Interviewer: The surface this nanobody covers is a patch of beta strands and a partly hydrophobic loop near the C-terminus of an acylphosphatase from a Saprospiraceae bacterium.

The target sequence is: MKLKGCYWKIRGKVQGVWYRASAKQEADRLGLRGHVNNEPDGSVCISVYGNAEDIKKFKVWCWNGPLNAMVESIEEEELPFIVLSDFAIHK

The starting nanobody is: QVQLVESGGGLVQAGGSLRLSCAASGFTSTPNLLAWYRQAPGKEREWVAAIVPRTGELKYADSVKGRFTISRDNAKNTVYLQMNSLKPEDTAVYYCYVLLGRQYWGQGTQVTVSA

Predicted complex (target, then binder):
Amino acid sequence: MKLKGCYWKIRGKVQGVWYRASAKQEADRLGLRGHVNNEPDGSVCISVYGNAEDIKKFKVWCWNGPLNAMVESIEEEELPFIVLSDFAIHK
Amino acid sequence: QVQLVESGGGLVQAGGSLRLSCAASGFTSTPNLLAWYRQAPGKEREWVAAIVPRTGELKYADSVKGRFTISRDNAKNTVYLQMNSLKPEDTAVYYCYVLLGRQYWGQGTQVTVSA
């Protein structure tokens, strides 16, 4: 088991479609911590920390998103791991 | 443009104290995370302490709990790391870190703790 962090910038039709709330539900289900927020340029950004295998599952979910989302791209950057208390929606 | 400048590092004997400062500028919104990381020679960079600005929650690595205190002064846009009861294993380059959409790193400040 390896703990890691990932940053994703998710572009497409991803704001105003319940993406952040759905992402929190999925992250909580997978036991992952981090943050999700909308950006002014229309993207959704996620910082996620936890088990590498569960992060891979979460990324697959992020490509699909909630029903009304249409994900066009996900830019990824590795983050240094940190222990956080929850996965939080930030504005 | 976010800029991070660390200071306060140096050489100190075991049992001593140092206070690191990180002057931050260019914040246009509340960061997701403010933190200190450190990297000893030949080791991976590891987190030391963090503030979650939205909640005010403070987090510490087990190895520094009770000895280190992270704090901030919003008026000065400065993050501090008070390091007490220093041990030789605390020797490392200490980096200020901000997560604000993307990650930002300072240049690092050397802390050396002699036996």

How do they meet?

Designer: The binder's CDR3 reaches target strand residues Tyr7, Glu77 and Leu79, and CDR1 meets target His35 and His90. Framework aromatics and CDR2 cover the target loop from Pro80 to Ser85. Numbering is sequential along each chain, not by an antibody scheme. All structures and outcomes here are computed predictions, untested by experiment.

Interviewer: In CDR2, Glu57 hydrogen-bonds to target Ser85. What is the expected effect of Glu57Arg?

Designer: It is expected to diminish binding, so the starting nanobody remains the working design. No reliable bound arrangement emerges. Arginine may be a poor substitute for a carboxylate that can accept the serine's hydrogen bond.

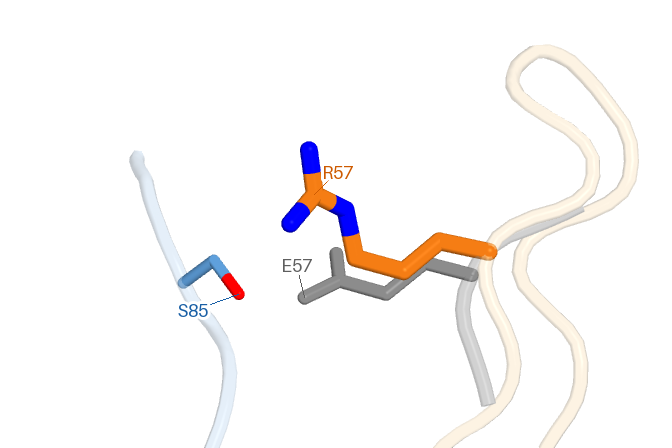
Glu57Arg beside target Ser85, with the old side chain gray, the new one orange and target residues blue. Throughout, dashed lines are the polar contacts of just the one model drawn; the discussion ignores those that don't recur across predictions.

Interviewer: Tyr97 in CDR3 rests against target Pro80. Is binding lost with Tyr97Phe?

Designer: No, predicted binding improves, and the swap enters the working design. Phe97 just grazes target Leu79, while binder Lys59 loses a hydrogen bond to target Ser85. Those contacts hardly explain the gain, though dropping the hydroxyl may suit this nonpolar spot.

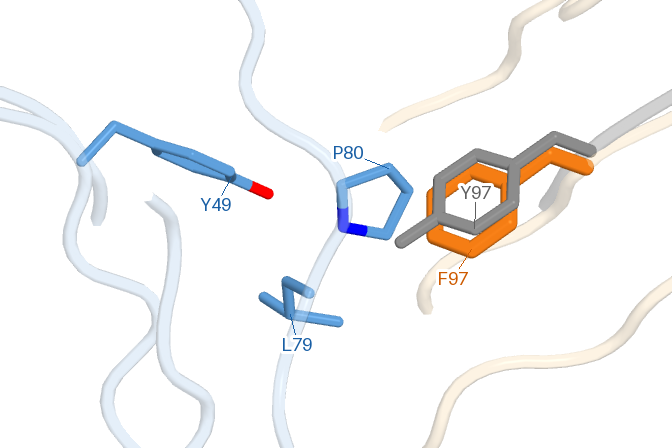
Tyr97Phe with target Tyr49, Leu79 and Pro80.

Interviewer: Asn32 in CDR1 touches and hydrogen-bonds to target His35 and His90. Gln103 in CDR3 hydrogen-bonds to target Glu77 and the Glu78 backbone, and touches Leu79. Is Asn32Gln with Gln103Tyr worth synthesizing for tighter binding?

Designer: Likely yes. Predicted binding improves, and both are carried forward. Gln32 lies against both histidines without the hydrogen bonds. Tyr103 covers target Tyr7, Glu77 and Leu79, still bonding to Glu77. Binder Leu33 shifts from target Ile82 to Leu84, while binder Tyr37 and Arg45 pick up target Ile82 and Pro80, respectively. Broader packing may help, but this variant cannot separate the swaps.

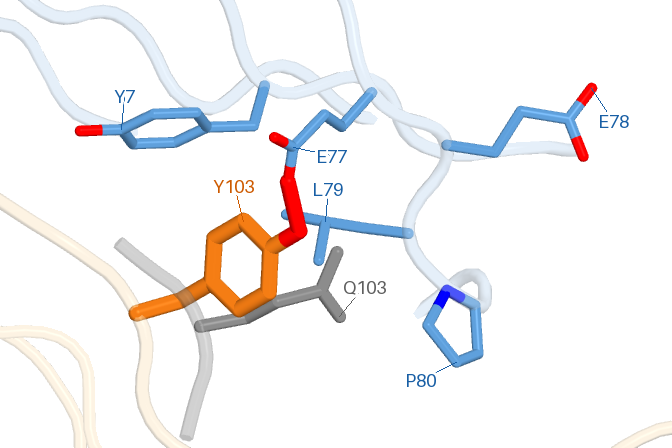
Gln103Tyr with target Tyr7, Glu77, Glu78, Leu79 and Pro80.

Interviewer: Lys59 in CDR2 now lies along target Val83 and Leu84 and again hydrogen-bonds to Ser85. Does Lys59Leu hurt binding?

Designer: Yes, it is predicted to hurt badly, with no dependable placement of the binder. Lysine probably serves twice, packing with its carbon chain and bonding with its amine. Leucine offers only packing.

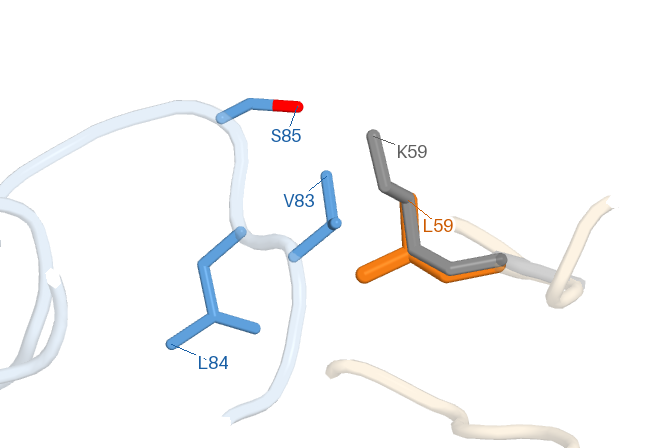
Lys59Leu overlaid on the working design's pose, with target Val83, Leu84 and Ser85.

Interviewer: Binder Phe97 now sits against target Leu79. Can you tell me whether Phe97Asn damages the interface?

Designer: Yes, modelled binding suffers greatly, and the complex becomes uncertain. A small polar amide presumably cannot replace a ring beside leucine.

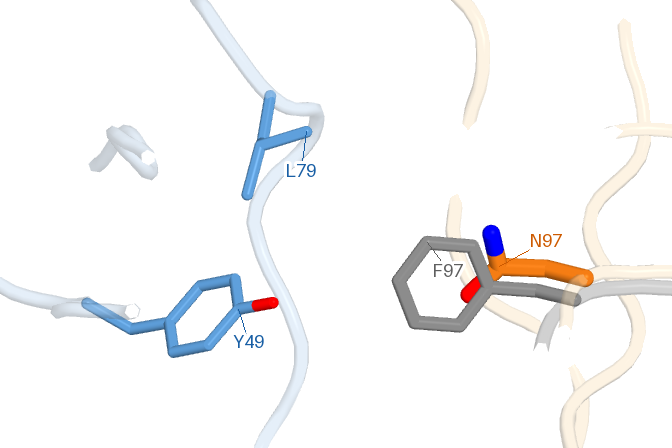
Phe97Asn with target Tyr49 and Leu79.

Interviewer: Binder Gln32 touches target His35 and His90, and binder Tyr103 covers target Tyr7, Glu77 and Leu79. What should I expect from Gln32Ile with Tyr103Asn?

Designer: Much weaker predicted binding, without a trustworthy structure. Losing the ring could be responsible, as could placing a branched hydrocarbon beside the histidines.

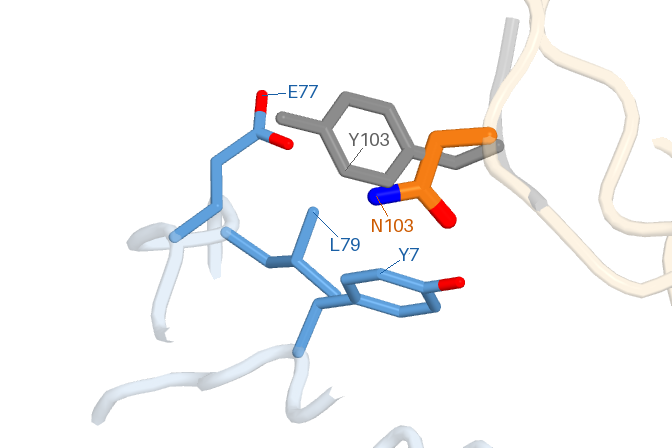
Tyr103Asn with target Tyr7, Glu77 and Leu79.

Interviewer: Back at binder Phe97, against target Leu79, is binding lost with Phe97Ile?

Designer: Yes, computed binding declines steeply, and no clear docking emerges. Hydrophobicity alone seems insufficient, so the ring's size or flatness probably matters.

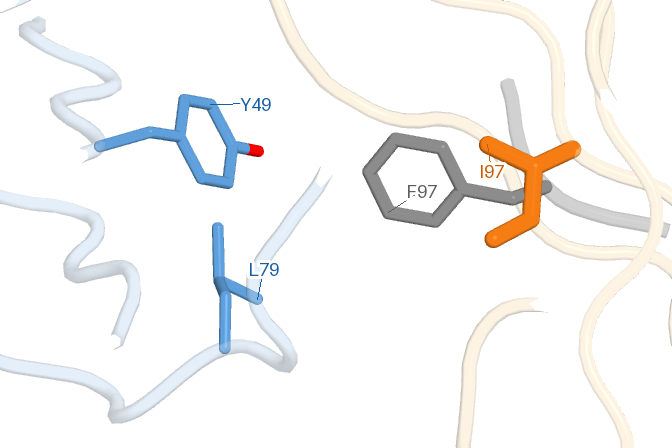
Phe97Ile with target Tyr49 and Leu79.

Interviewer: The backbone of Gly101 in CDR3 hydrogen-bonds to target Tyr7. Is Gly101Ile worth making?

Designer: No, it is predicted to bind far worse. The bond survives, Ile101 touches target Asn37, Glu39 and Cys45, and binder Arg102 gains a salt bridge to target Glu39. However, binder Leu33, Tyr37 and Leu99 lose contact with target Leu84, Ile82 and Ser47, respectively. Added bulk may strain the loop and unsettle packing elsewhere.

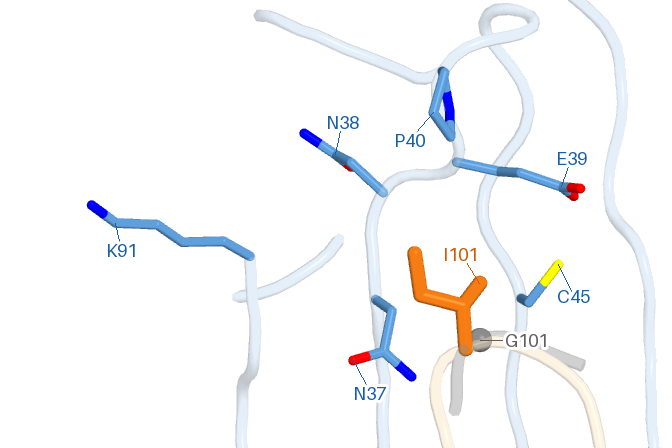
Gly101Ile with target residues including Asn37, Glu39 and Cys45.

Interviewer: Binder Tyr103 spans target Tyr7 and Leu79 and hydrogen-bonds to Glu77. Does Tyr103Val hurt?

Designer: Yes, severely, in the prediction. Valine keeps target Tyr7 and Leu79 but loses Glu77, probably for lack of reach and a hydroxyl. Target Ile82 trades binder Tyr37 for Leu33, and binder Leu99 gains target Tyr7, apparently without compensating.

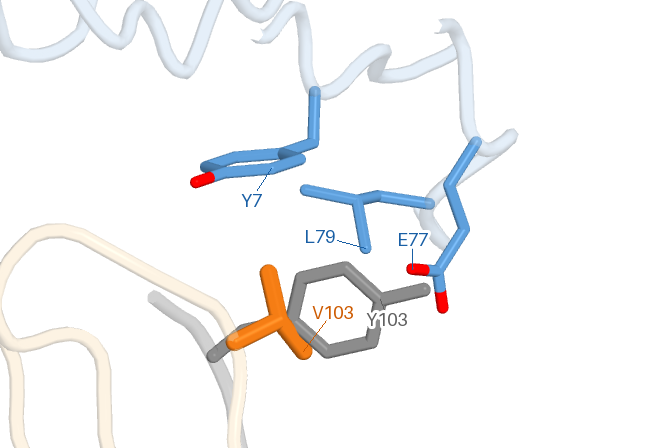
Tyr103Val with target Tyr7, Glu77 and Leu79.

Interviewer: Arg102 in CDR3 only brushes target Tyr7 and Glu39. Would Arg102Gln damage the interface?

Designer: Yes, binding is expected to suffer greatly. Gln102 rests against target Glu39, and the binder sits differently. Arginine's charge may help orient it near that glutamate despite little direct contact.

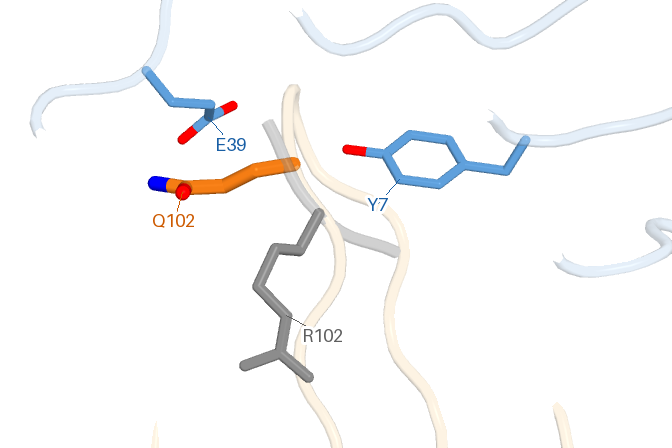
Arg102Gln with target Tyr7 and Glu39.

Interviewer: Pro31 in CDR1 has no lasting contact with the target. What is the expected effect of Pro31Tyr?

Designer: It is expected to enhance binding, and it joins the working design. Tyr31 makes no persistent contact either. Binder Arg54 gains target Ala88, while binder Leu33 and Tyr37 lose target Leu84 and Ile82, respectively. The contacts leave the gain unexplained, though removing proline may let CDR1 settle differently.

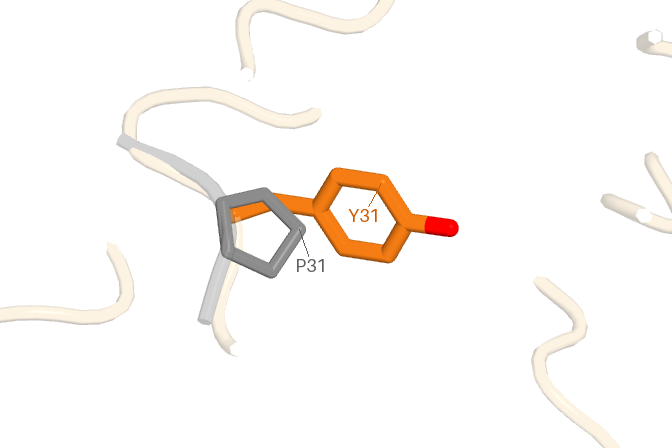
Pro31Tyr, with no target residue close enough to draw.

Interviewer: Arg54 in CDR2 forms a salt bridge with target Asp86 and touches Ala88, while binder Gly101 bonds to target Tyr7. Is binding lost with Arg54Asn plus Gly101Ser?

Designer: Yes, predicted binding falls sharply, leaving no convincing complex. Removing the charge or restricting the glycine's backbone could each contribute.

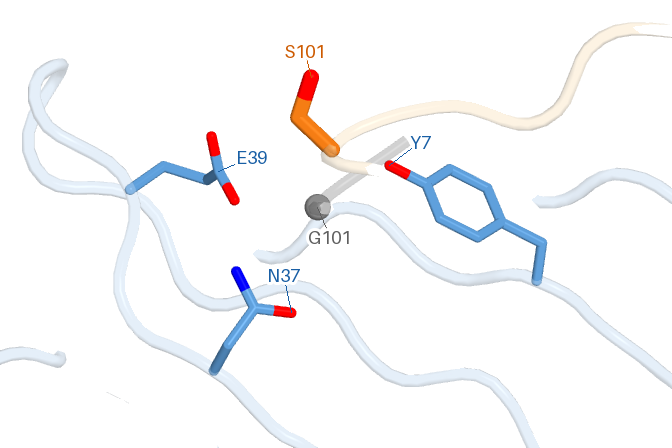
Gly101Ser with target Tyr7, Asn37 and Glu39.

Interviewer: Binder Lys59 still runs along target Val83 and Leu84 to bond with Ser85. Is Lys59Phe worth synthesizing?

Designer: No, modelled binding is far worse, and the binder's position is uncertain. Like leucine, phenylalanine lacks the flexible reach and polar tip this loop seems to favor.

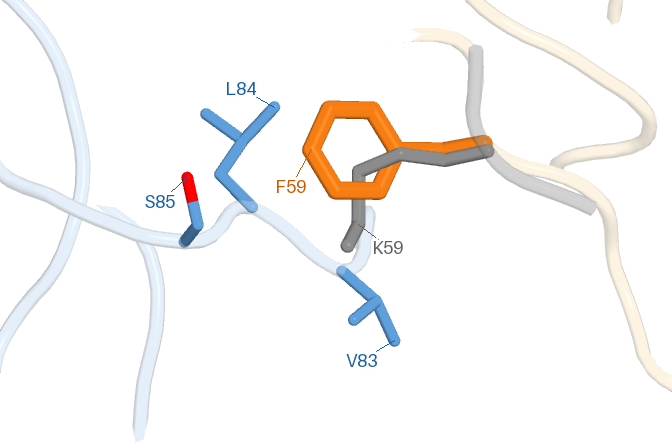
Lys59Phe with target Val83, Leu84 and Ser85.

Interviewer: Binder Gly101 has that backbone bond to target Tyr7. Does Gly101Pro hurt binding?

Designer: Yes, the predicted harm is large. Pro101 touches target Glu39, and the bond disappears. Proline's rigid ring and missing amide hydrogen could matter, but isoleucine fares badly even with the bond, suggesting glycine's small size or flexibility is needed.

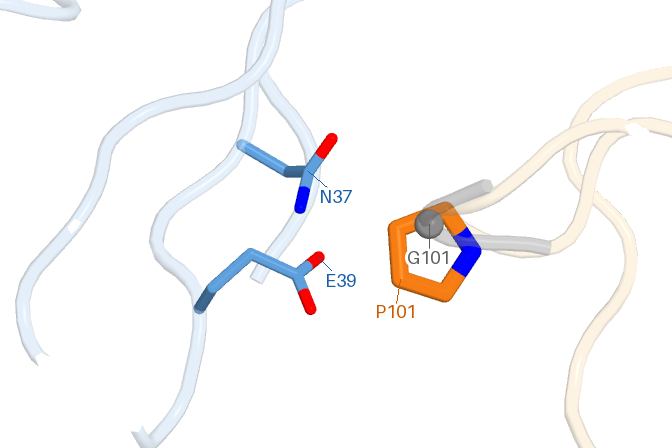
Gly101Pro with target Asn37 and Glu39.

Interviewer: Binder Gln32 meets target His35 and His90, and binder Arg54 meets target Asp86 and Ala88. Does Gln32Asn with Arg54Tyr damage the interface?

Designer: Yes, computed binding suffers heavily. Asn32 touches both histidines, with a backbone hydrogen bond to His35 and another bond to His90. Tyr54 leans on target His90, and the salt bridge is gone. That loss is a plausible cause, though the pair cannot establish it.

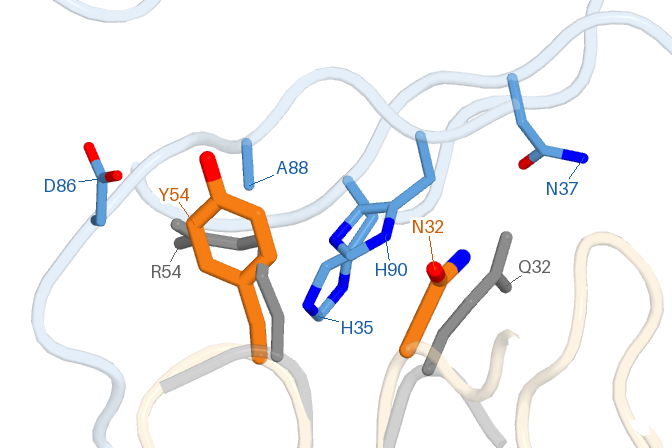
Gln32Asn and Arg54Tyr with target His35, Asn37, Asp86, Ala88 and His90.

Interviewer: With binder Gln32 on those histidines and binder Lys59 along target Val83 to Ser85, what should Gln32Asn plus Lys59Phe do?

Designer: It is expected to diminish binding greatly, with no reliable arrangement to inspect. Lys59Phe does that alone, so it may suffice here.

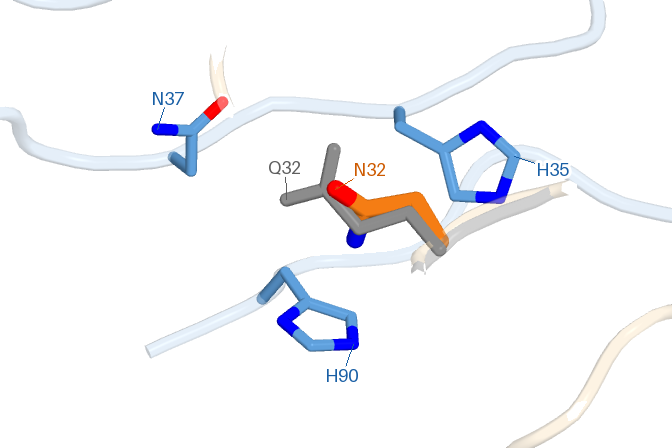
Gln32Asn overlaid on the working design's pose, with target His35, Asn37 and His90.

Interviewer: Is binding lost with Gln32Asn alone, at that same histidine contact?

Designer: No, predicted binding is roughly preserved, and the working design keeps Gln32. Asn32 touches both histidines and hydrogen-bonds to target Asn37. Binder Arg54 loses target Ala88, and binder Gly101 loses its bond to target Tyr7, so the changes may offset each other.

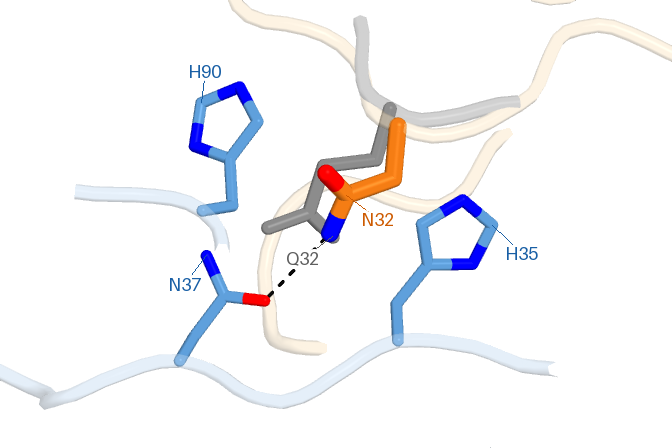
Gln32Asn with target His35, Asn37 and His90.

Interviewer: Binder Arg54 pairs with target Asp86 and touches Ala88. Is Arg54Tyr alone worth making?

Designer: No, it is predicted to bind far worse. Tyr54 hydrogen-bonds to target His35 and Asp86 and lies against His35, Ala88 and His90. These neutral contacts apparently cannot replace the charge pair.

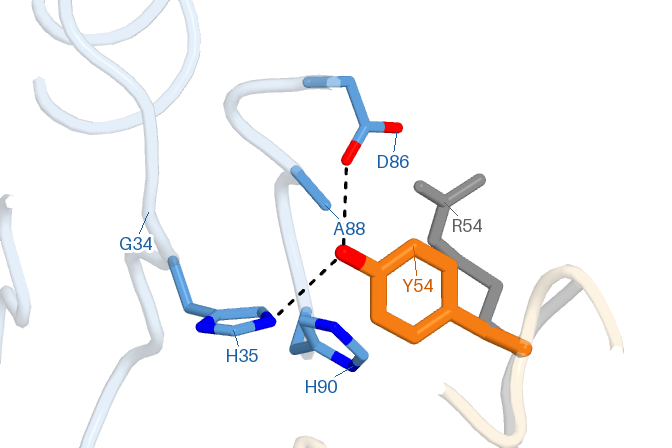
Arg54Tyr with target Gly34, His35, Asp86, Ala88 and His90.

Interviewer: Binder Tyr103 covers target Tyr7, Glu77 and Leu79, bonding to Glu77. Does Tyr103Gln hurt?

Designer: Yes, modelled binding drops greatly. Glutamine keeps the Glu77 bond and Leu79 contact but loses the packing against target Tyr7 and Glu77. Binder Lys59 also loses its bond to target Ser85. Since reverting position 32 changes little, the tyrosine probably accounts for the earlier paired gain.

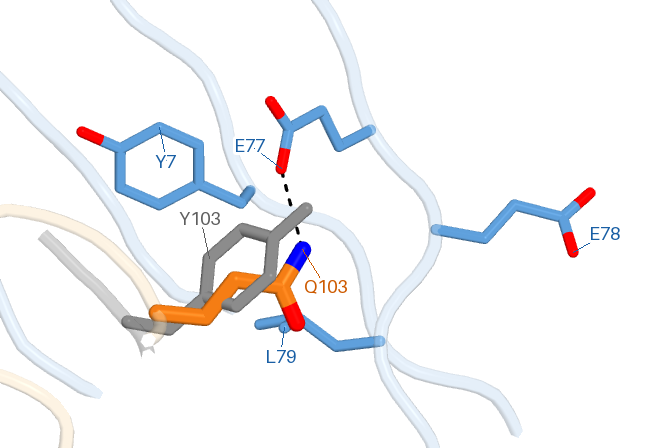
Tyr103Gln with target Tyr7, Glu77, Glu78 and Leu79.

Interviewer: Which design is best overall?

Designer: The one carrying Pro31Tyr, Asn32Gln, Tyr97Phe and Gln103Tyr. It is predicted to bind far better than the start, with a confidently modelled interface.

Its sequence is: QVQLVESGGGLVQAGGSLRLSCAASGFTSTYQLLAWYRQAPGKEREWVAAIVPRTGELKYADSVKGRFTISRDNAKNTVYLQMNSLKPEDTAVYYCFVLLGRYYWGQGTQVTVSA

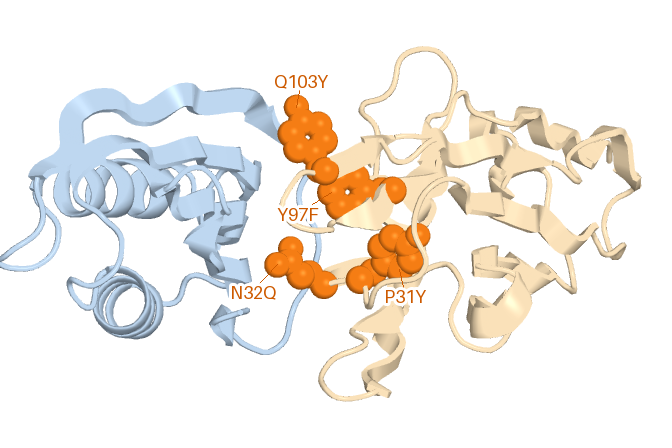
The whole final complex, with the target pale blue, the binder pale orange and side chains that differ from the start as orange spheres.

Interviewer: What does this target want from a binder?

Designer: On the strands, the predictions favor aromatic rings in CDR3: phenylalanine at 97 against target Leu79, and tyrosine at 103 spanning target Tyr7, Glu77 and Leu79 while bonding to Glu77. Between them, they favor glycine at 101 and arginine at 102, with binder Leu99 resting on target Tyr7, His35 and Ser47.

Along the target loop, they favor charged CDR2 residues: Arg54 pairing with target Asp86, and Glu57 and Lys59 bonding to target Ser85. Binder Leu33, Tyr37, Trp47 and Trp105 cover target Pro80 to Val83, though no variant probes them. In CDR1, glutamine or asparagine suits position 32, and tyrosine is preferred to proline at 31, perhaps indirectly.

The predictions argue against replacing the CDR3 rings with smaller side chains, adding bulk at 101, or giving up the charges at 54, 57, 59 and 102, even when a replacement makes more contacts.